Q: The target is a ferric uptake regulation protein homolog from Euryarchaeota: MWKERAMEEMKKAGLRLTPQRLKLIEVIEKIGGRHPTLKEVYEEVVKEFPTMSFSTLYSNLLIFRGLGLLDFFTLEGETRVEVNCEPHFNVIEREEIRDFVDEELIGEIERRLGRNVKVVNVFMEDRD

The starting nanobody, numbered sequentially, is: EVQLVESGGGVVQPGGSLRLSCAASGFPISRRNMYWYRQAAGIERELIASINPRGNTAYVDSVKGRFTISRDNSENTMYLQMNSLRAEDTGLYYCAKIGPVTIVSGNPSANLLYWGQGTLVTVSS

This is the structural model for those sequences.
Amino acid sequence: MWKERAMEEMKKAGLRLTPQRLKLIEVIEKIGGRHPTLKEVYEEVVKEFPTMSFSTLYSNLLIFRGLGLLDFFTLEGETRVEVNCEPHFNVIEREEIRDFVDEELIGEIERRLGRNVKVVNVFMEDRD
Amino acid sequence: EVQLVESGGGVVQPGGSLRLSCAASGFPISRRNMYWYRQAAGIERELIASINPRGNTAYVDSVKGRFTISRDNSENTMYLQMNSLRAEDTGLYYCAKIGPVTIVSGNPSANLLYWGQGTLVTVSS
């Protein structure tokens, strides 16, 4: 439902749903759950819209962030997209990031830290 | 303990309105993606509406403009206001959230969700 949320928020804000914005919405719907870098999002969009500049992509992503549809985070010097607003774990192994939800474990961390937790990054050790 | 209890279902004429409630306990509803699903006889449950922690809402086309999802964080309760009801809206309505332990990639499948028991809506003349 991320695409439907994005289209509703655009409508509520009086923003036009241009073909470029629609394509960006579709790309984020497709790959946003995998925490893509901004470069990876750009590479997907330009496959269909090769004339879109990175600055235009970034401006549209800032609009989406201002609407509350996504956020950015930095991992190993690269900016990535996060579409999941729920408290969760990012399980990081080599180049793969997976969302993991464990409400009891998040609750335990919050209890010990005395504050709400938005995300916990878990870096897995390499094996064999 | 996590619980979701739907209420507010009933019998209504076409064109009528109902307001469904989903009372949640064991977690703060404001911090989770929450969903409304419905199930007509002989059909799989279908997602119809959602609200995320930031208050962004989404609807499937068949209910857009007629149904409104909202929540009251102080009561830990989600609502579905259903207006302009039609015969095809008849079914069992469930609220749902992602299960307490899961791996998520994109939209959750039905077997990854925690469900209430449902509340029946009947739209008949």

A: All structures and binding effects here come from computation rather than measurement.

Q: What does swapping the binder's alanine 110 to leucine do?

A: Ala110, in CDR3, has no stable contact with the target. Predicted affinity is essentially unchanged. Leucine finds no partner either, and the starting design remains the baseline.

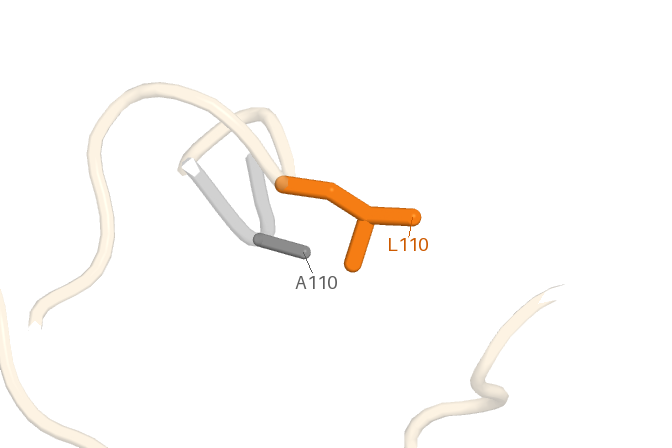
Alanine 110 to leucine, with the old side chain gray and the new one orange; target residues, blue in other close-ups, are too distant to appear. Each close-up shows one of several predicted models, with close polar atoms joined by dashes; the text goes by what most predictions agree on, which may be fewer bonds.

Q: What about four CDR3 swaps together: proline 100 to serine, valine 101 to glycine, threonine 102 to valine and glycine 106 to isoleucine?

A: Pro100 and Thr102 form backbone hydrogen bonds with target Glu103 and Val101, respectively. The binder's Val101 rests against target Asp102, while Gly106 has no lasting partner.

Computed binding goes up sharply, making this mutant the baseline. Ser100 hydrogen-bonds to target Asp102, Gly101 and Val102 both pair with the backbone of target Val101, and Ile106 nestles against target Trp2, Glu29 and Val83. Better backbone pairing and added nonpolar contact may both help, but no single swap can be credited.

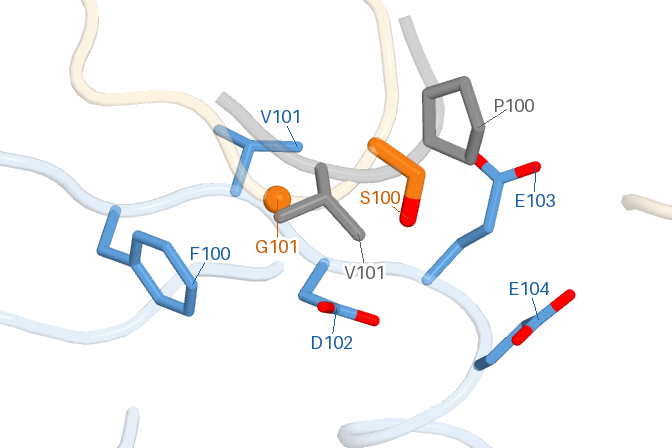
Proline 100 to serine and valine 101 to glycine, beside target residues Phe100 through Glu104.

Q: And glycine 101 to tyrosine?

A: Gly101 bonds to target Val101, backbone to backbone. The swap is predicted to be severely damaging. No reliable binding arrangement emerges, perhaps because a large ring cannot fit where the chains run so close.

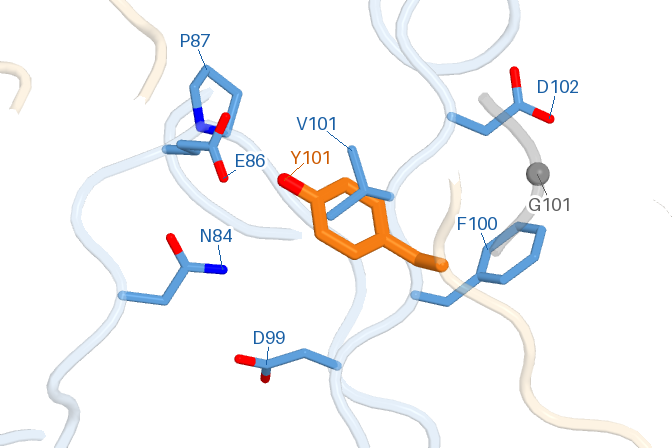
Glycine 101 to tyrosine, overlaid on the baseline pose near target Asn84, Glu86, Pro87 and Asp99 through Asp102.

Q: How does isoleucine 103 to phenylalanine fare?

A: Ile103, in CDR3, lies against target Arg98 and Phe100. Predicted affinity increases, and the swap joins the baseline. Phe103 keeps both contacts and reaches target Val91, suggesting that its broad ring covers this largely nonpolar patch more fully.

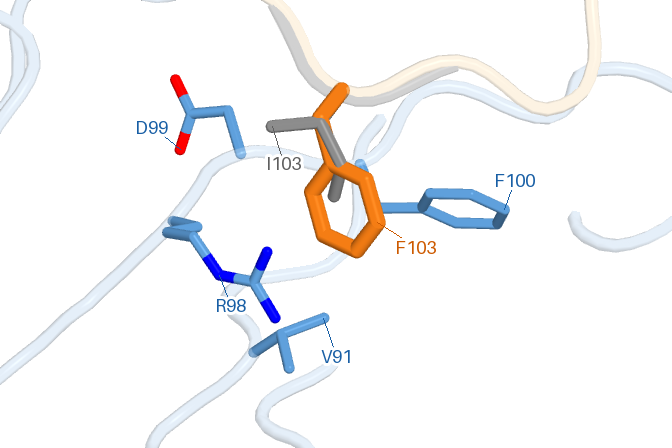
Isoleucine 103 to phenylalanine, with target Val91, Arg98, Asp99 and Phe100.

Q: What happens with alanine 58 to aspartate?

A: Ala58, in CDR2, touches target Met1, Glu4 and Arg5. This mutant ranks worse. Asp58 retains only Met1, and binder Asn52 also loses contact with target Arg5. A negative charge probably sits poorly beside target Glu4.

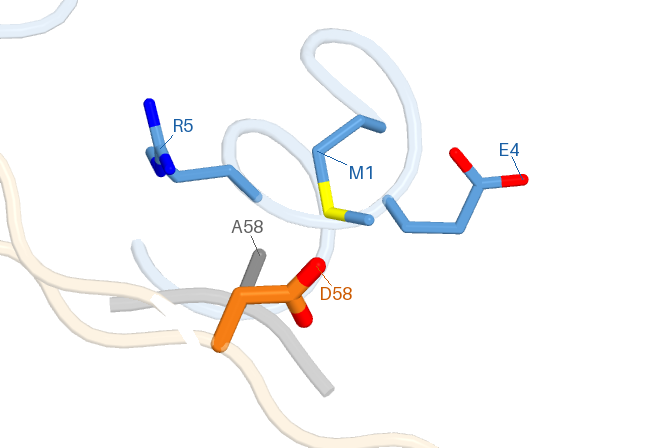
Alanine 58 to aspartate, with target Met1, Glu4 and Arg5.

Q: And leucine 112 to asparagine?

A: Leu112, in CDR3, makes no persistent target contact. The swap is predicted to be advantageous and is carried forward. Asn112 makes none either, so the contacts do not explain the gain.

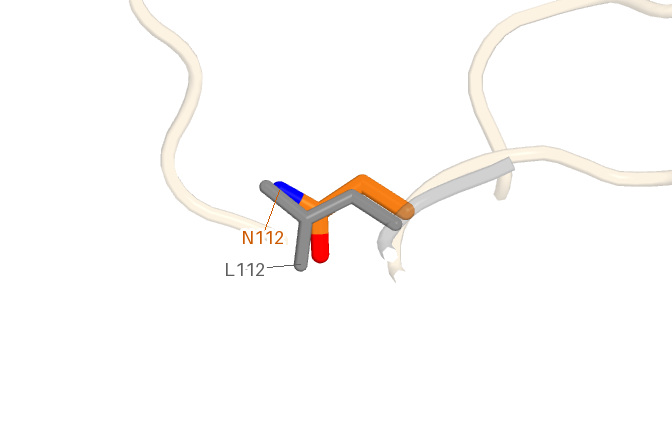
Leucine 112 to asparagine, with no target residue near enough to show.

Q: What does asparagine 33 to tyrosine do?

A: Asn33, in CDR1, lies against target Glu86 and hydrogen-bonds to it through both backbone and side chain. Computed binding holds level, so the baseline keeps asparagine. Tyrosine preserves the backbone bond, touches target Asn84, Cys85 and Glu86, and bonds to the backbone of Val83 and Cys85. These additions may simply offset the lost side-chain bond.

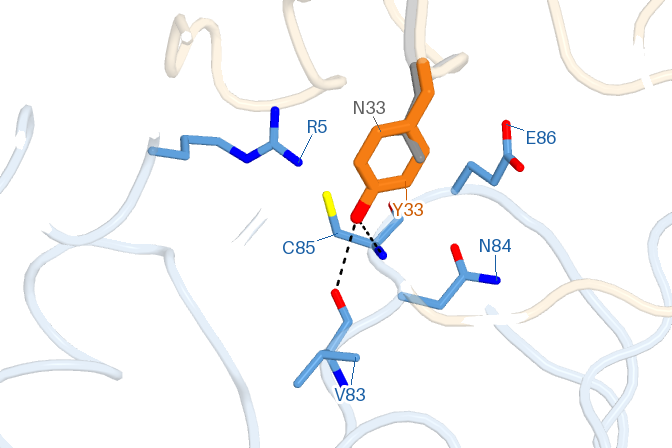
Asparagine 33 to tyrosine, with target Arg5 and Val83 through Glu86.

Q: How about glycine 101 to serine?

A: Gly101 holds target Val101 through the backbone alone. Predicted affinity is lower with serine, even though it keeps that bond and adds one to target Asp102. The loop may need glycine's small size or unusual backbone freedom.

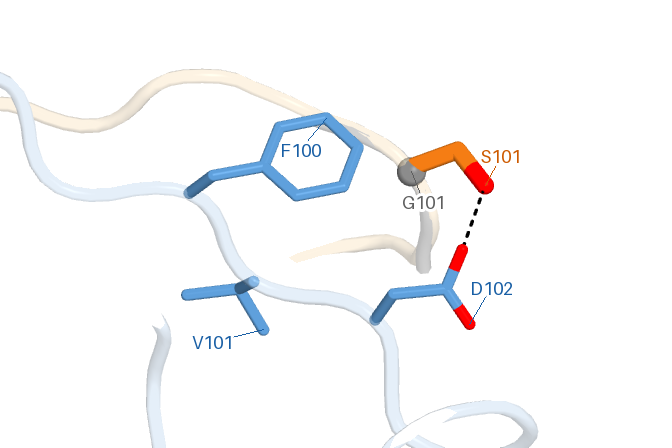
Glycine 101 to serine, with target Phe100, Val101 and Asp102.

Q: And arginine 54 to threonine?

A: Arg54, in CDR2, touches target Gly68 and Cys85 and forms a salt bridge with Asp71, but sits near the target's positive Lys118. The mutant ranks about the same and is not adopted. Thr54 touches Gly68 and bonds to its backbone. That bond and reduced repulsion may compensate for the missing salt bridge.

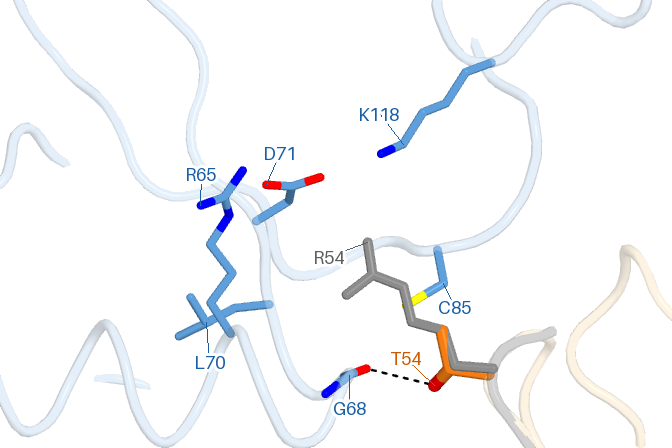
Arginine 54 to threonine, with target Gly68, Asp71, Cys85 and Lys118.

Q: What about combining asparagine 33 to leucine, asparagine 52 to tyrosine, asparagine 56 to glutamine and valine 104 to histidine?

A: Asn33 bonds to target Glu86. In CDR2, Asn52 touches target Arg5 and Cys85, while Asn56 touches Arg5 and bonds to Glu9. Val104, in CDR3, contacts target Asp99 and Val101.

Computed binding goes down. Gln56 gains bonds to target Arg5 and Leu67, but the side-chain bonds to Glu9 and Glu86 disappear, as does binder Arg32's salt bridge to Glu86. Tyr52 keeps the same partners, and His104 keeps its backbone bond to Asp99 but loses the packing there. The lost polar contacts may outweigh the gains, though no one swap can be blamed.

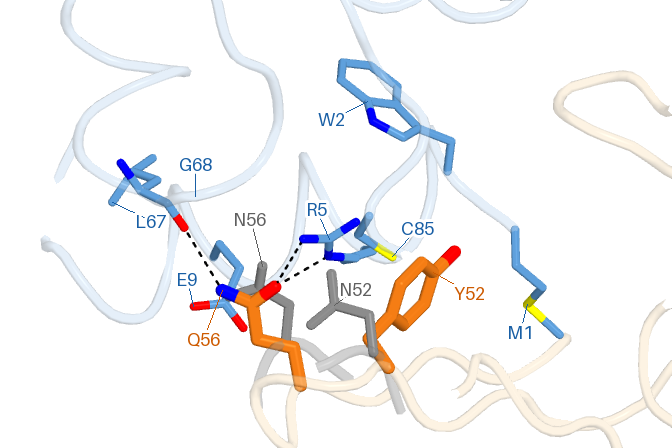
Asparagine 56 to glutamine and asparagine 52 to tyrosine, near target Arg5, Glu9, Leu67 and Cys85.

Q: And alanine 58 to glutamate, serine 100 to methionine, phenylalanine 103 to methionine and valine 104 to leucine?

A: Ala58 meets the target's N-terminal residues, Ser100 bonds to target Asp102 and Glu103, and Phe103 and Val104 cover target Val91 and Arg98 through Val101. This mutant ranks far worse and cannot be placed on the target with confidence. An acid near target Glu4 and a disturbed CDR3 fit are plausible causes, but they cannot be separated.

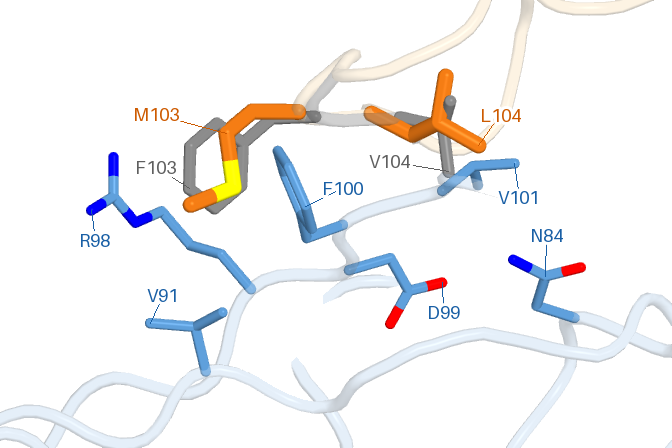
Phenylalanine 103 to methionine and valine 104 to leucine, with target Val91 and Arg98 through Val101.

Q: What does glycine 101 to leucine do?

A: Gly101 pairs with the backbone of target Val101. Predicted affinity decreases. Leucine maintains the pairing and touches target Phe100 and Asp102, but binder Ser100 loses its bond to Asp102. Along with serine and tyrosine, this suggests that side chains here disturb the loop's fit.

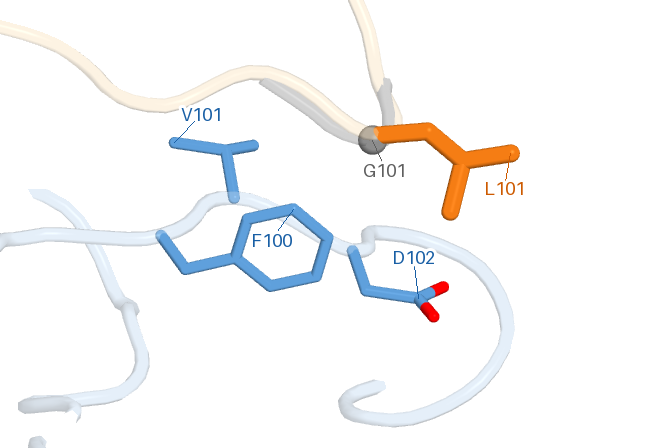
Glycine 101 to leucine, with target Phe100, Val101 and Asp102.

Q: How about glycine 99 to histidine?

A: Gly99, in CDR3, only grazes target Val101. The swap is predicted to be tolerated, without benefit, so the baseline stands. Histidine makes equally marginal contact, which probably explains the lack of change.

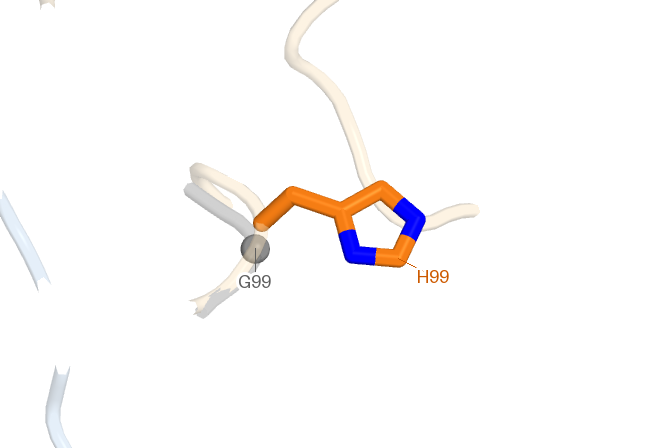
Glycine 99 to histidine, with no target residue close enough to draw.

Q: And asparagine 33 to aspartate?

A: Asn33 hydrogen-bonds to target Glu86. Predicted affinity is much lower with aspartate. The binder shifts, Asp33 has no stable partner, and neighboring Arg32 loses its salt bridges to target Glu86 and Glu103. Since bulky tyrosine is tolerated here, charge repulsion is the likely cause.

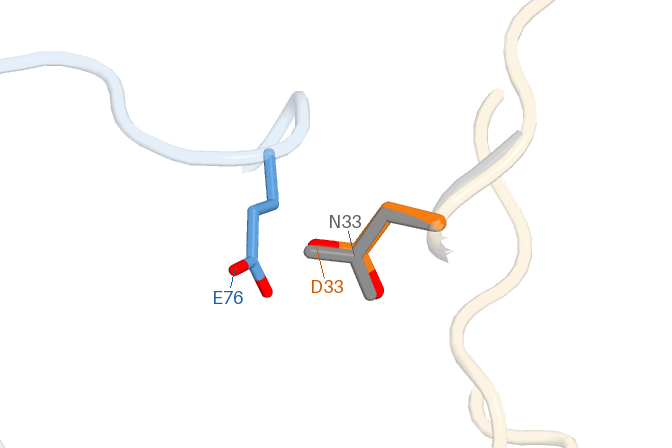
Asparagine 33 to aspartate, with the baseline binder overlaid on the new pose and target Glu76 shown.

Q: What happens with valine 102 to tyrosine?

A: Val102 shares a backbone bond with target Val101. Computed binding stays about the same, and valine is retained. Tyrosine makes the same bond, suggesting that the backbone matters more here than the side chain.

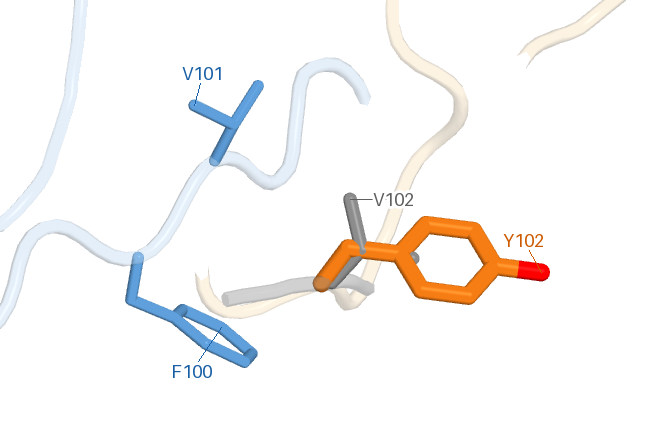
Valine 102 to tyrosine, with target Phe100 and Val101.

Q: What about isoleucine 29 to phenylalanine, serine 100 to proline, isoleucine 106 to glycine and alanine 110 to glutamate?

A: Ile29, in CDR1, and Ala110 lack stable target contacts. Ser100 bonds to target Asp102 and Glu103, and Ile106 touches target Trp2, Glu29 and Val83.

The combination is predicted to be damaging. Pro100 merely brushes target Val101 and Asp102, the other three new residues have no steady partners, and binder Asn107 loses its bond to target Trp2. The reversions at 100 and 106 are likely contributors, although neither is isolated.

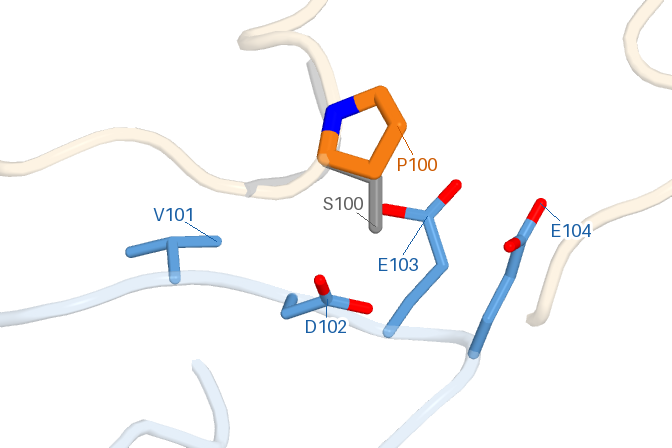
Serine 100 to proline, with target Val101 through Glu104.

Q: And arginine 31 to isoleucine?

A: Arg31, in CDR1, lies against target Pro87 and Asn116, forms a salt bridge with target Glu110 and bonds to the backbone of Val117. The mutant ranks worse. Isoleucine keeps only Pro87, presumably lacking the reach and charge for the rest.

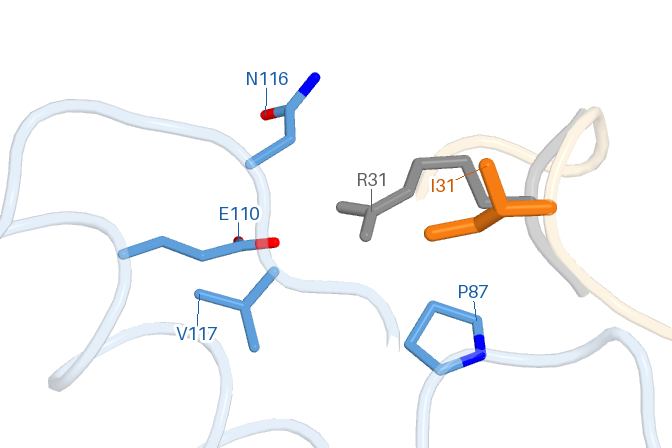
Arginine 31 to isoleucine, with target Pro87, Glu110, Asn116 and Val117.

Q: Which design ranks best overall?

A: The one carrying Ser100, Gly101, Val102, Phe103, Ile106 and Asn112, whose predicted affinity is far higher than the starting nanobody's: EVQLVESGGGVVQPGGSLRLSCAASGFPISRRNMYWYRQAAGIERELIASINPRGNTAYVDSVKGRFTISRDNSENTMYLQMNSLRAEDTGLYYCAKIGSGVFVSINPSANNLYWGQGTLVTVSS

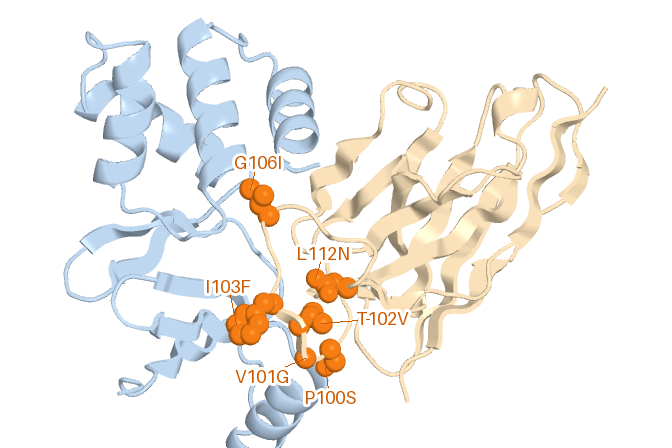
The final complex, with the target pale blue, the binder pale orange and side chains that differ from the start as orange spheres.

Q: What does this target want from a binder?

A: The predictions favor a CDR3 whose backbone pairs with the target strand from Asp99 to Val101, with glycine at binder position 101 and an aromatic ring at 103. A small hydrogen-bonding residue at 100 and a hydrophobic one at 106 also look useful, though only combined swaps support them. Asparagine is preferred to leucine at 112 for unclear reasons.

Elsewhere in the binder, they favor arginine at 31, a neutral hydrogen-bonding residue at 33 alongside Arg32's salt bridges, and alanine over aspartate at 58. Positions 54, 99, 102 and 110 show some latitude. They argue against acids at 33 and 58, near target glutamates, and against adding a side chain at 101, even one that makes extra contacts.